The target is thioredoxin from Bacteroidota.

Target sequence: MYKALFFIAVMTLYSNIHAQQNQVVFDTIAKKDILIGECNREGLMLPVFAEFYSLEYGSYNPDPETLPLLAAFGNDYRIVIVMASWCGDSKEQVPRFLKIADSFGFPEADIRIFSVDKNKTASGFEDELVLYNVSLVPTFIFYRGDEEFGRIVETPVESLEKDWLKILVK

Starting nanobody (VHH), numbered sequentially along the chain: QVQLVETGGGLVQAGGSLRLSCATSGFTSDIKYSGWYRQAPGKERELVASINNRGRLNYADSVKGRFTISRDNAKNTISLEMNSLKPDDTAVYYCNIFRVGDGLVLNWGQGTQVTVSS

Predicted structure:
Amino acid sequence: MYKALFFIAVMTLYSNIHAQQNQVVFDTIAKKDILIGECNREGLMLPVFAEFYSLEYGSYNPDPETLPLLAAFGNDYRIVIVMASWCGDSKEQVPRFLKIADSFGFPEADIRIFSVDKNKTASGFEDELVLYNVSLVPTFIFYRGDEEFGRIVETPVESLEKDWLKILVK
Amino acid sequence: QVQLVETGGGLVQAGGSLRLSCATSGFTSDIKYSGWYRQAPGKERELVASINNRGRLNYADSVKGRFTISRDNAKNTISLEMNSLKPDDTAVYYCNIFRVGDGLVLNWGQGTQVTVSS
């Protein structure tokens, strides 16, 4: 009895820790289901976001002259995306950004994605999200190790791929 | 006016070698990237080799170990040494440069024909 209850509690804790990805919750401020916390491509294909992911990823054609230039500066950096599934700009720009990354072979493993609520936070990730200092979504943040060397905020100035390249050549 | 002029193309037998050269002029901004591309009939233009301003090299898998890109800043030239040529290397070869002037600027040469006969 005691060992079985302890085992159940440990399994519940363990499952909760490993199940932080791709969470969908009802948001009382937005009055709808939202994607919250860290997510991956499977999370962006959940019903709450799949329509937008499929549309924008499928229809966006990154500039073919820019893609080889992006590849020429390597992939020795990582990217953090802070987005919101309820945000129009996130619905448009995040799938396009991922299409660009795939189109020149940027590793999926080097992209972390966080989806936030109206307060720009997510349960379980509050401390990490504060460090990213994000006030507008989506935001794409470029790191070498722990050092940020650029970001794209909300929408691009020229295009996502050209703004990306501008960050790399600084 | 910005000019990129490719030279060194021509007809060569399979297994042979060619050296392409791209002379650049007409600008003052630093070159961030130099590349050689090729386009065969009925195919899309593809990257062959590139070198950036930090010395990072990239090669297409199909040319790796056979082709070498280099840049001579003193002569303002970009070279492509092509060894062990194959009929599949037959294409028009273009050089390009990427620089930051008044904005992001990509300039292309007019191209030079390389034909590799079996």
């Amino acid at each position: 009895m005691y060992k079985a209850l302890f085992f159940i509690a440990v399994m519940t804790l363990y499952s909760n820790i490993h199940a932080q990805q791709n969470q969908v919750v009802f948001d009382t401020i937005a009055k709808k289901d939202i994607l919250i916390g860290e997510c991956n491509r499977e999370g962006l294909m959940l019903p709450v976001f799949a329509e937008f992911y499929s549309l924008e990823y499928g229809s966006y054609n990154p500039d073919p002259e820019t893609l080889p230039l992006l590849a020429a500066f390597g992939n020795d950096y990582r990217i953090v995306i802070v987005m919101a599934s309820w945000c129009g700009d996130s619905k448009e720009q995040v799938p396009r950004f991922l299409k660009i990354a795939d189109s020149f072979g940027f590793p999926e493993a080097d992209i972390r994605i966080f989806s936030v609520d109206k307060n720009k936070t997510a349960s379980g990730f509050e401390d990490e999200l504060v460090l990213y200092n994000v006030s507008l979504v989506p935001t794409f943040i470029f790191y070498r190790g722990d050092e940020e060397f650029g970001r794209i905020v909300e929408t691009p100035v020229e295009s996502l791929e050209k703004d990306w390249l501008k960050i790399l050549v600084k | 006016q910005v000019q990129l002029v490719e030279t060194g193309g021509g007809l060569v037998q399979a297994g042979g070698s060619l050296r392409l050269s791209c002379a650049t002029s007409g600008f003052t901004s630093d070159i961030k990237y130099s590349g050689w591309y090729r386009q065969a009939p009925g195919k899309e233009r593809e990257l062959v080799a590139s070198i950036n301003n930090r010395g990072r090299l990239n090669y297409a898998d199909s040319v790796k170990g056979r082709f070498t890109i280099s840049r001579d800043n003193a002569k303002n030239t970009i070279s492509l040494e092509m060894n062990s040529l194959k009929p599949d290397d037959t294409a028009v070869y273009y050089c390009n440069i990427f620089r930051v002037g008044d904005g992001l600027v990509l300039n292309w040469g007019q191209g030079t024909q390389v034909t590799v006969s079996s």

Nothing here comes from an experiment: the structures and the effects on binding are all computed predictions.

## Variant 1: R56->Y

R56->Y replaces a flexible, positive side chain in the binder's CDR2 with an aromatic one. The starting design has no reliable placement on the target, so R56 has no assignable contacts. The variant ranks worse, and the starting design remains the baseline. Its placement is also uncertain, leaving no contacts to explain the drop.

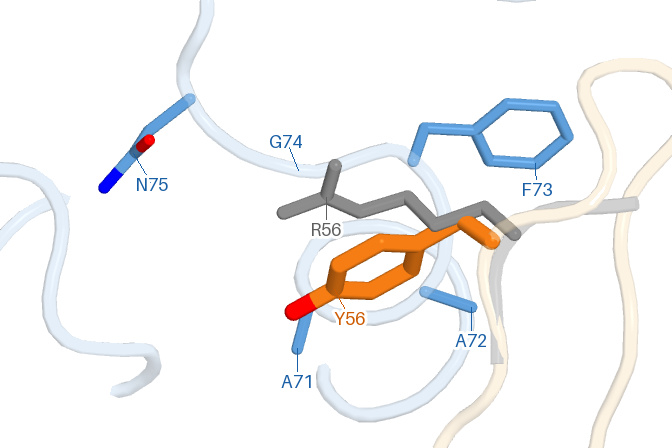
R56->Y near target residues A71 to N75, with the old side chain in gray, the new one in orange and the target's residues in blue. The close-ups each come from a single predicted structure, whose polar contacts are dashed; the description keeps to bonds found in a majority of the models.

## Variant 2: N52->Y

Also in CDR2, N52->Y puts a large ring in place of a small amide whose partners are unknown. Predicted affinity is lower, so N52 stays. The model still cannot settle on a binding mode.

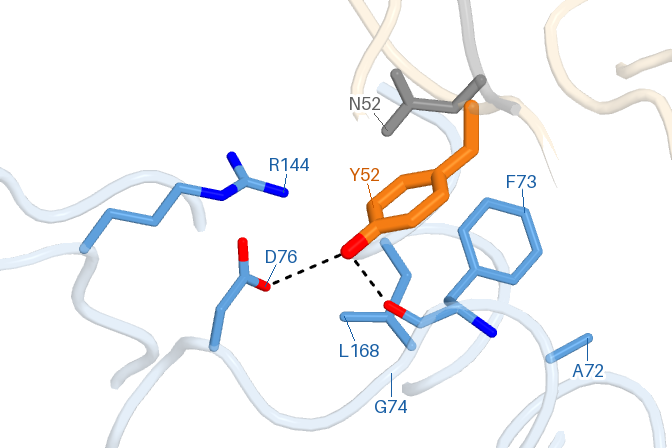
N52->Y with the old binder overlaid on the new pose, near target A72, F73, R144 and L168.

## Variant 3: L106->R

L106->R introduces a charge at a hydrophobic CDR3 position, again with no established contacts. It comes out behind in the prediction and is dropped. With the complex still unresolved, the cause is unclear.

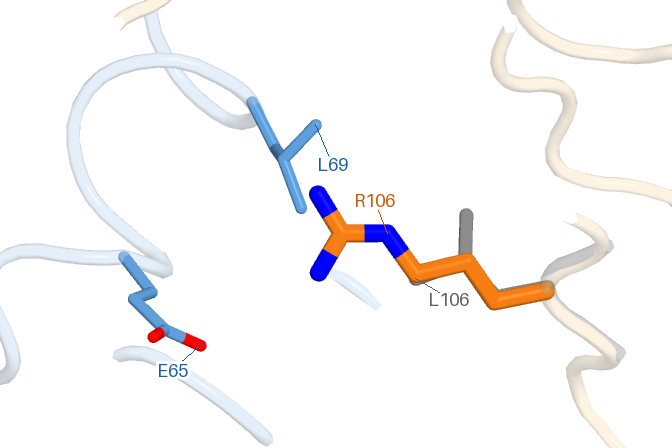
L106->R beside target E65 and L69, with the old binder overlaid on the new pose.

## Variant 4: N58->Y

N58->Y adds aromatic surface to CDR2, where the asparagine has no defined partner. The ranking is about the same, and the baseline is unchanged. The extra ring does not give the binder a dependable position.

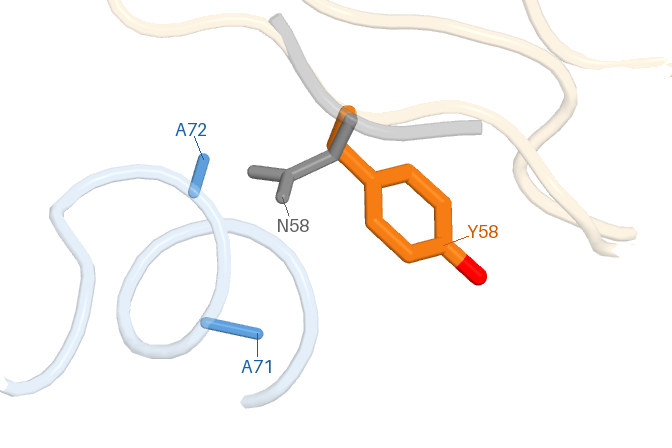
N58->Y with target A71 and A72.

## Variant 5: Y33->W

In CDR1, Y33->W enlarges an aromatic residue whose contacts cannot be assigned. The result is a poorer predicted binder, so tyrosine is retained. The modelled complex is too uncertain to show why.

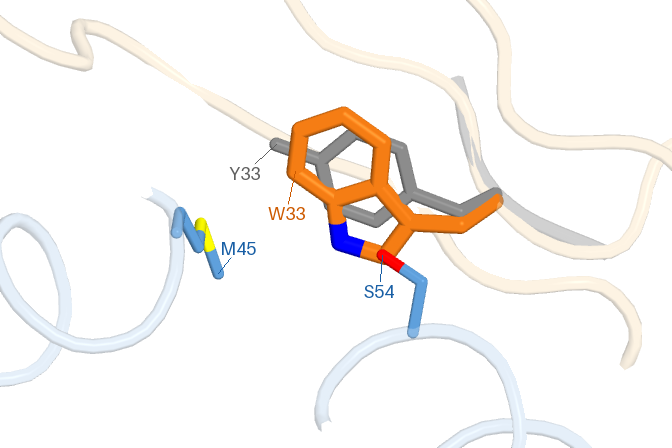
Y33->W near target M45 and S54, with the old binder superimposed on the new pose.

## Variant 6: T28->I

T28->I keeps a branched side chain in CDR1 but makes it hydrophobic. T28 has no known contacts. This variant ranks better and becomes the baseline.

The binder now takes up a well-defined position, although I28 itself makes no consistent contact with the target. The benefit may be indirect, perhaps through the shape of CDR1.

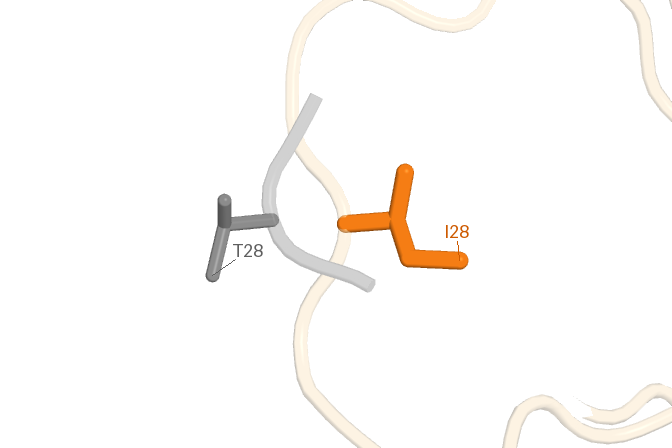
T28->I, with no target residue close enough to be drawn.

## Variant 7: K32->W

The binder's K32, in CDR1, rests against target V169, and K32->W exchanges it for a bulky indole. Predicted affinity is far lower, and lysine stays.

The defined binding mode disappears. Lysine's flexible hydrocarbon stem can lie along a valine while its charge stays in water, an arrangement that a rigid double ring probably cannot copy.

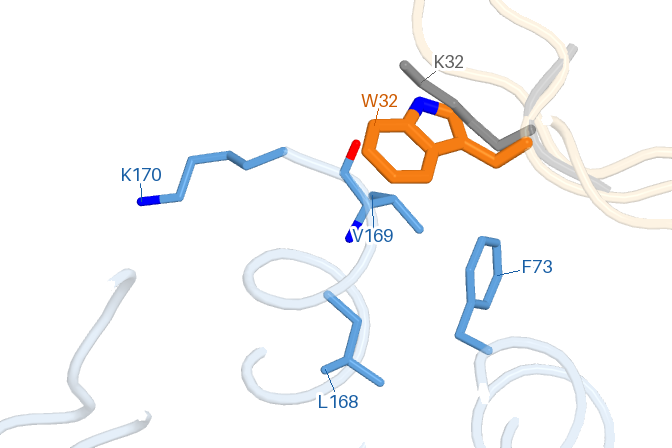
K32->W overlaid on the earlier design's pose, with target F73, L168, V169 and K170.

## Variant 8: Y33->F

Y33->F removes only the hydroxyl from a binder residue that touches target L69, A72 and F73. The substitution is computed to be unfavorable and is not kept.

The placement becomes unreliable, even though phenylalanine should suit these hydrophobic neighbors. Since tryptophan also fares worse in the starting design, both tyrosine's size and its hydroxyl may matter, though no hydrogen bond to the target accounts for this.

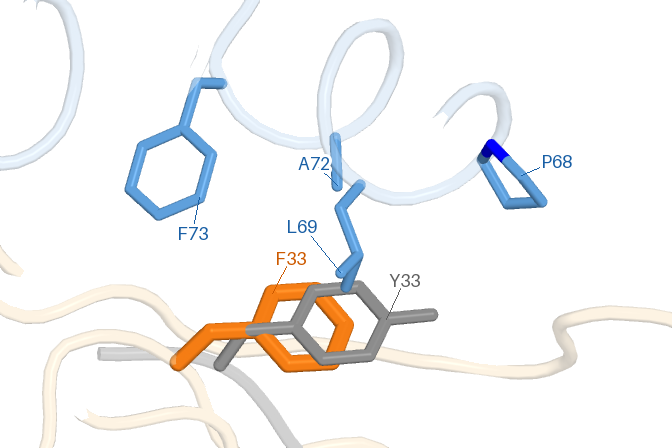
Y33->F among target P68, L69, A72 and F73.

## Variant 9: N52->L

In the baseline, binder N52 hydrogen-bonds to the backbone of target A72 and lies against F73. N52->L substitutes a nonpolar side chain of roughly similar shape. It ranks far worse and is discarded.

No dependable pose remains. Leucine cannot make the hydrogen bond, and its two methyl groups may also crowd the target backbone.

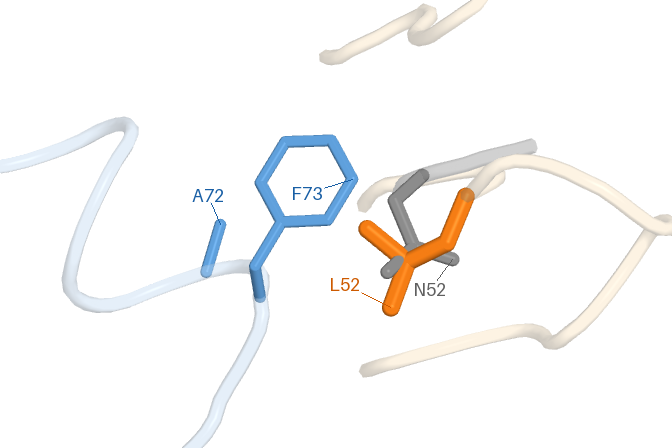
N52->L next to target A72 and F73.

## Variant 10: L106->F

L106->F puts an aromatic ring where the binder's leucine meets target E65. This is a much poorer predicted binder, and the baseline holds.

The model can no longer place the nanobody with confidence. Both residues are hydrophobic, so the larger, flatter shape is the likelier problem.

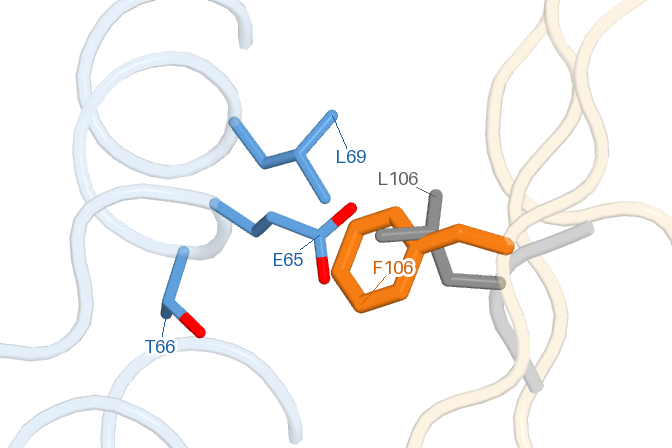
L106->F with target E65, T66 and L69.

## Variant 11: N52->S

N52->S keeps the binder residue polar but shortens the side chain that reaches target A72 and F73. It comes out far behind in the prediction and is set aside.

Again the pose becomes uncertain. Serine may be too short to keep the backbone hydrogen bond and too small to compensate through packing.

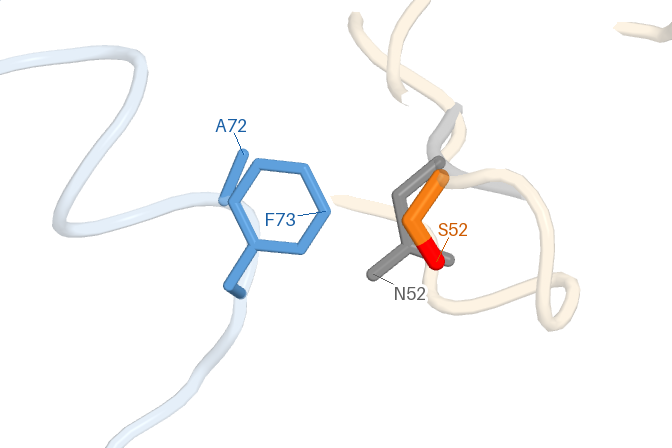
N52->S beside target A72 and F73.

## Variant 12: N52->T

N52->T places a short, branched alcohol where asparagine bonds to the target's A72 backbone and touches F73. Predicted affinity is far higher, and the substitution joins T28->I in the baseline.

T52 fits against both A72 and F73 without the old hydrogen bond, while binder R54 gains one to the backbone of target L168. Threonine differs from serine by just a methyl group, which suggests that compact, branched packing is what counts. Serine would fill too little space, while leucine and tyrosine may project too far.

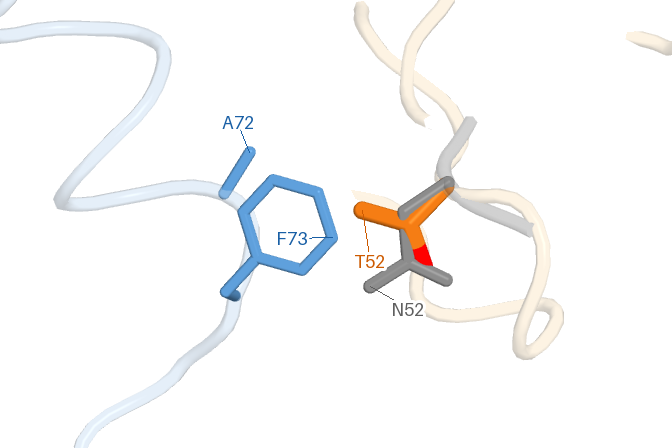
N52->T alongside target A72 and F73.

## Variant 13: V100->G

V100->G removes a CDR3 side chain that only grazes target V169. The variant ranks far worse, so valine remains.

G100 has no lasting contact, and the hydrogen bond from binder R54 to target L168 is lost too. Such a light touch hardly explains so large an effect. More likely, glycine loosens CDR3 and disturbs how the whole binder sits.

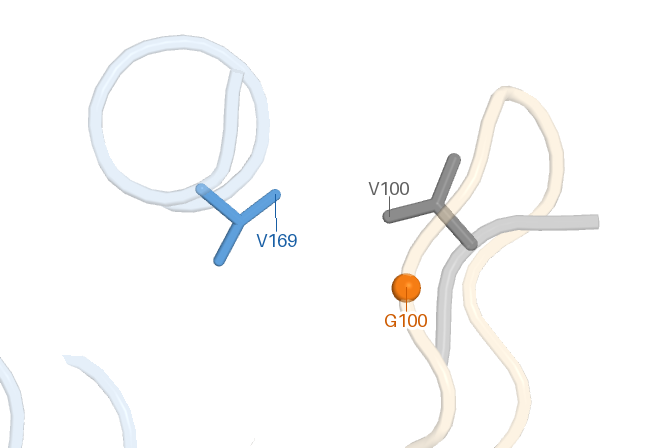
V100->G near target V169.

## Variant 14: N58->T

N58->T changes a CDR2 residue that has no consistent contact with the target. The result is a better predicted binder and is carried forward.

T58 only brushes target A72, but binder R56 now lies against A72 and hydrogen-bonds to the backbone of A71. Threonine favors extended backbone conformations and may help position this neighbor. The neutral result for tyrosine comes from a baseline without a settled pose, so the two are hard to compare.

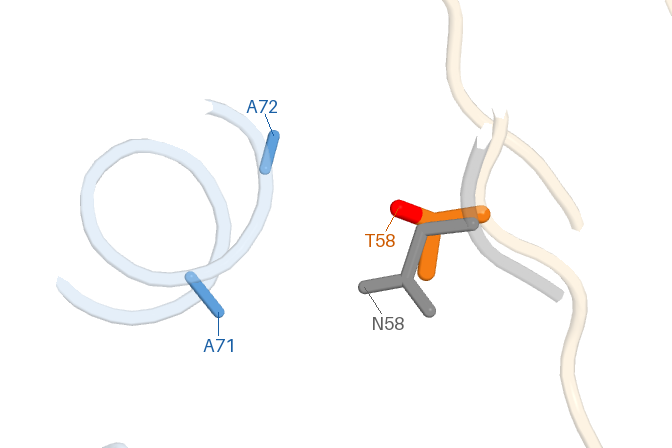
N58->T with target A71 and A72.

## Variant 15: F98->L

The binder's F98, in CDR3, contacts target L69, L165 and V169. F98->L makes it smaller while keeping it hydrophobic. The variant comes out ahead in the prediction and becomes the baseline.

L98 keeps L69 and L165 but gives up V169. Nearby, binder L104 trades target K162 for L165, and binder L106 gains target L69. Removing the ring plausibly lets the binder's leucines settle together on this aliphatic patch.

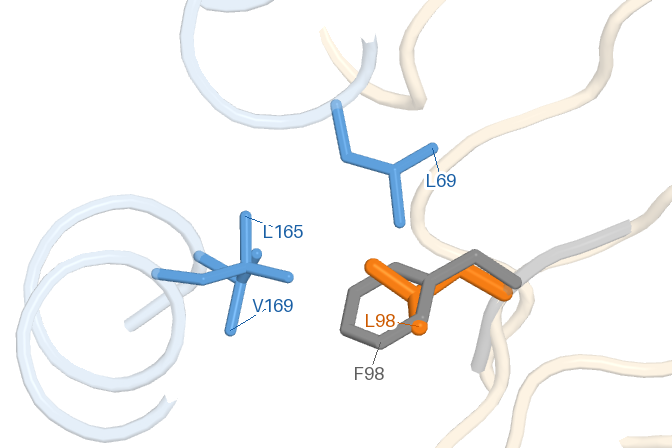
F98->L among target L69, L165 and V169.

## Variant 16: L106->W

Binder L106 now touches both E65 and L69 of the target, and L106->W gives it the largest aromatic side chain. The substitution is computed to be strongly unfavorable, and leucine is kept.

W106 retains only L69. Binder K32 gains a hydrogen bond to the backbone of target V169, but binder Y37 loses target P68, R54 loses its bond to L168, and L98 loses L69. The indole probably shifts the binder out of its close fit. Together with the arginine and phenylalanine results, this points to a site suited to a medium-sized aliphatic residue.

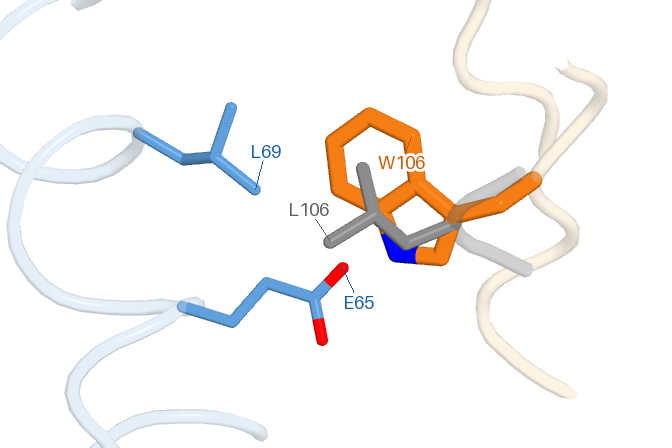
L106->W beside target E65 and L69.

## What this target wants

The best design carries T28->I + N52->T + N58->T + F98->L. It ranks far better than the start and has a confidently predicted interface.

Final sequence: QVQLVETGGGLVQAGGSLRLSCATSGFISDIKYSGWYRQAPGKERELVASITNRGRLTYADSVKGRFTISRDNAKNTISLEMNSLKPDDTAVYYCNILRVGDGLVLNWGQGTQVTVSS

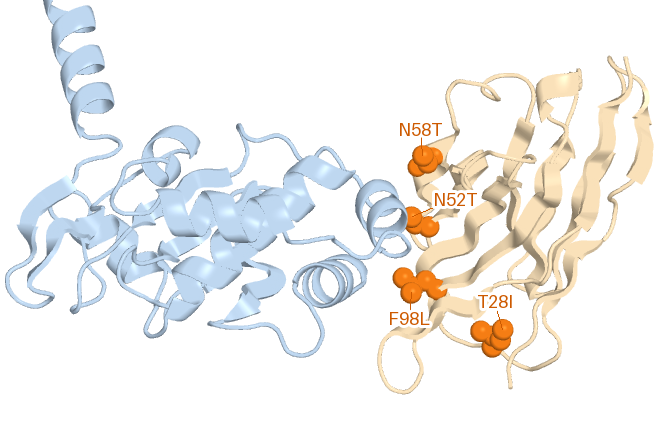
The final complex, with the target in pale blue, the binder in pale orange and the side chains that differ from the start as orange spheres.

The predictions favor covering the target's hydrophobic helical surface, formed by L69, A72, F73, L165 and V169, with closely fitting side chains. On the binder, that means tyrosine at 33, compact threonine at 52 and leucines at 98 and 106. L104 adds contacts with target L165, K166 and V169, and slender K32 also lies against V169.

Polar contacts go mostly to the target's backbone: binder R56 bonds to A71 and A72, and R54 to L168 and K170, although R54 sits near the like charge of target R144. From the framework, Y37 meets target P68 and W108 hydrogen-bonds to E65. The roles of Y37, R54, L104 and W108 rest on the modelled structure alone, since none is substituted.

The predictions also favor branched residues at binder positions with little or no direct contact, namely I28, T58 and V100, probably because they support the loops. They argue against tryptophan at 32, other aromatics at 33, leucine, tyrosine or serine at 52, glycine at 100, and aromatics or arginine at 106. On this surface, predicted binding benefits more from a snug fit than from added bulk.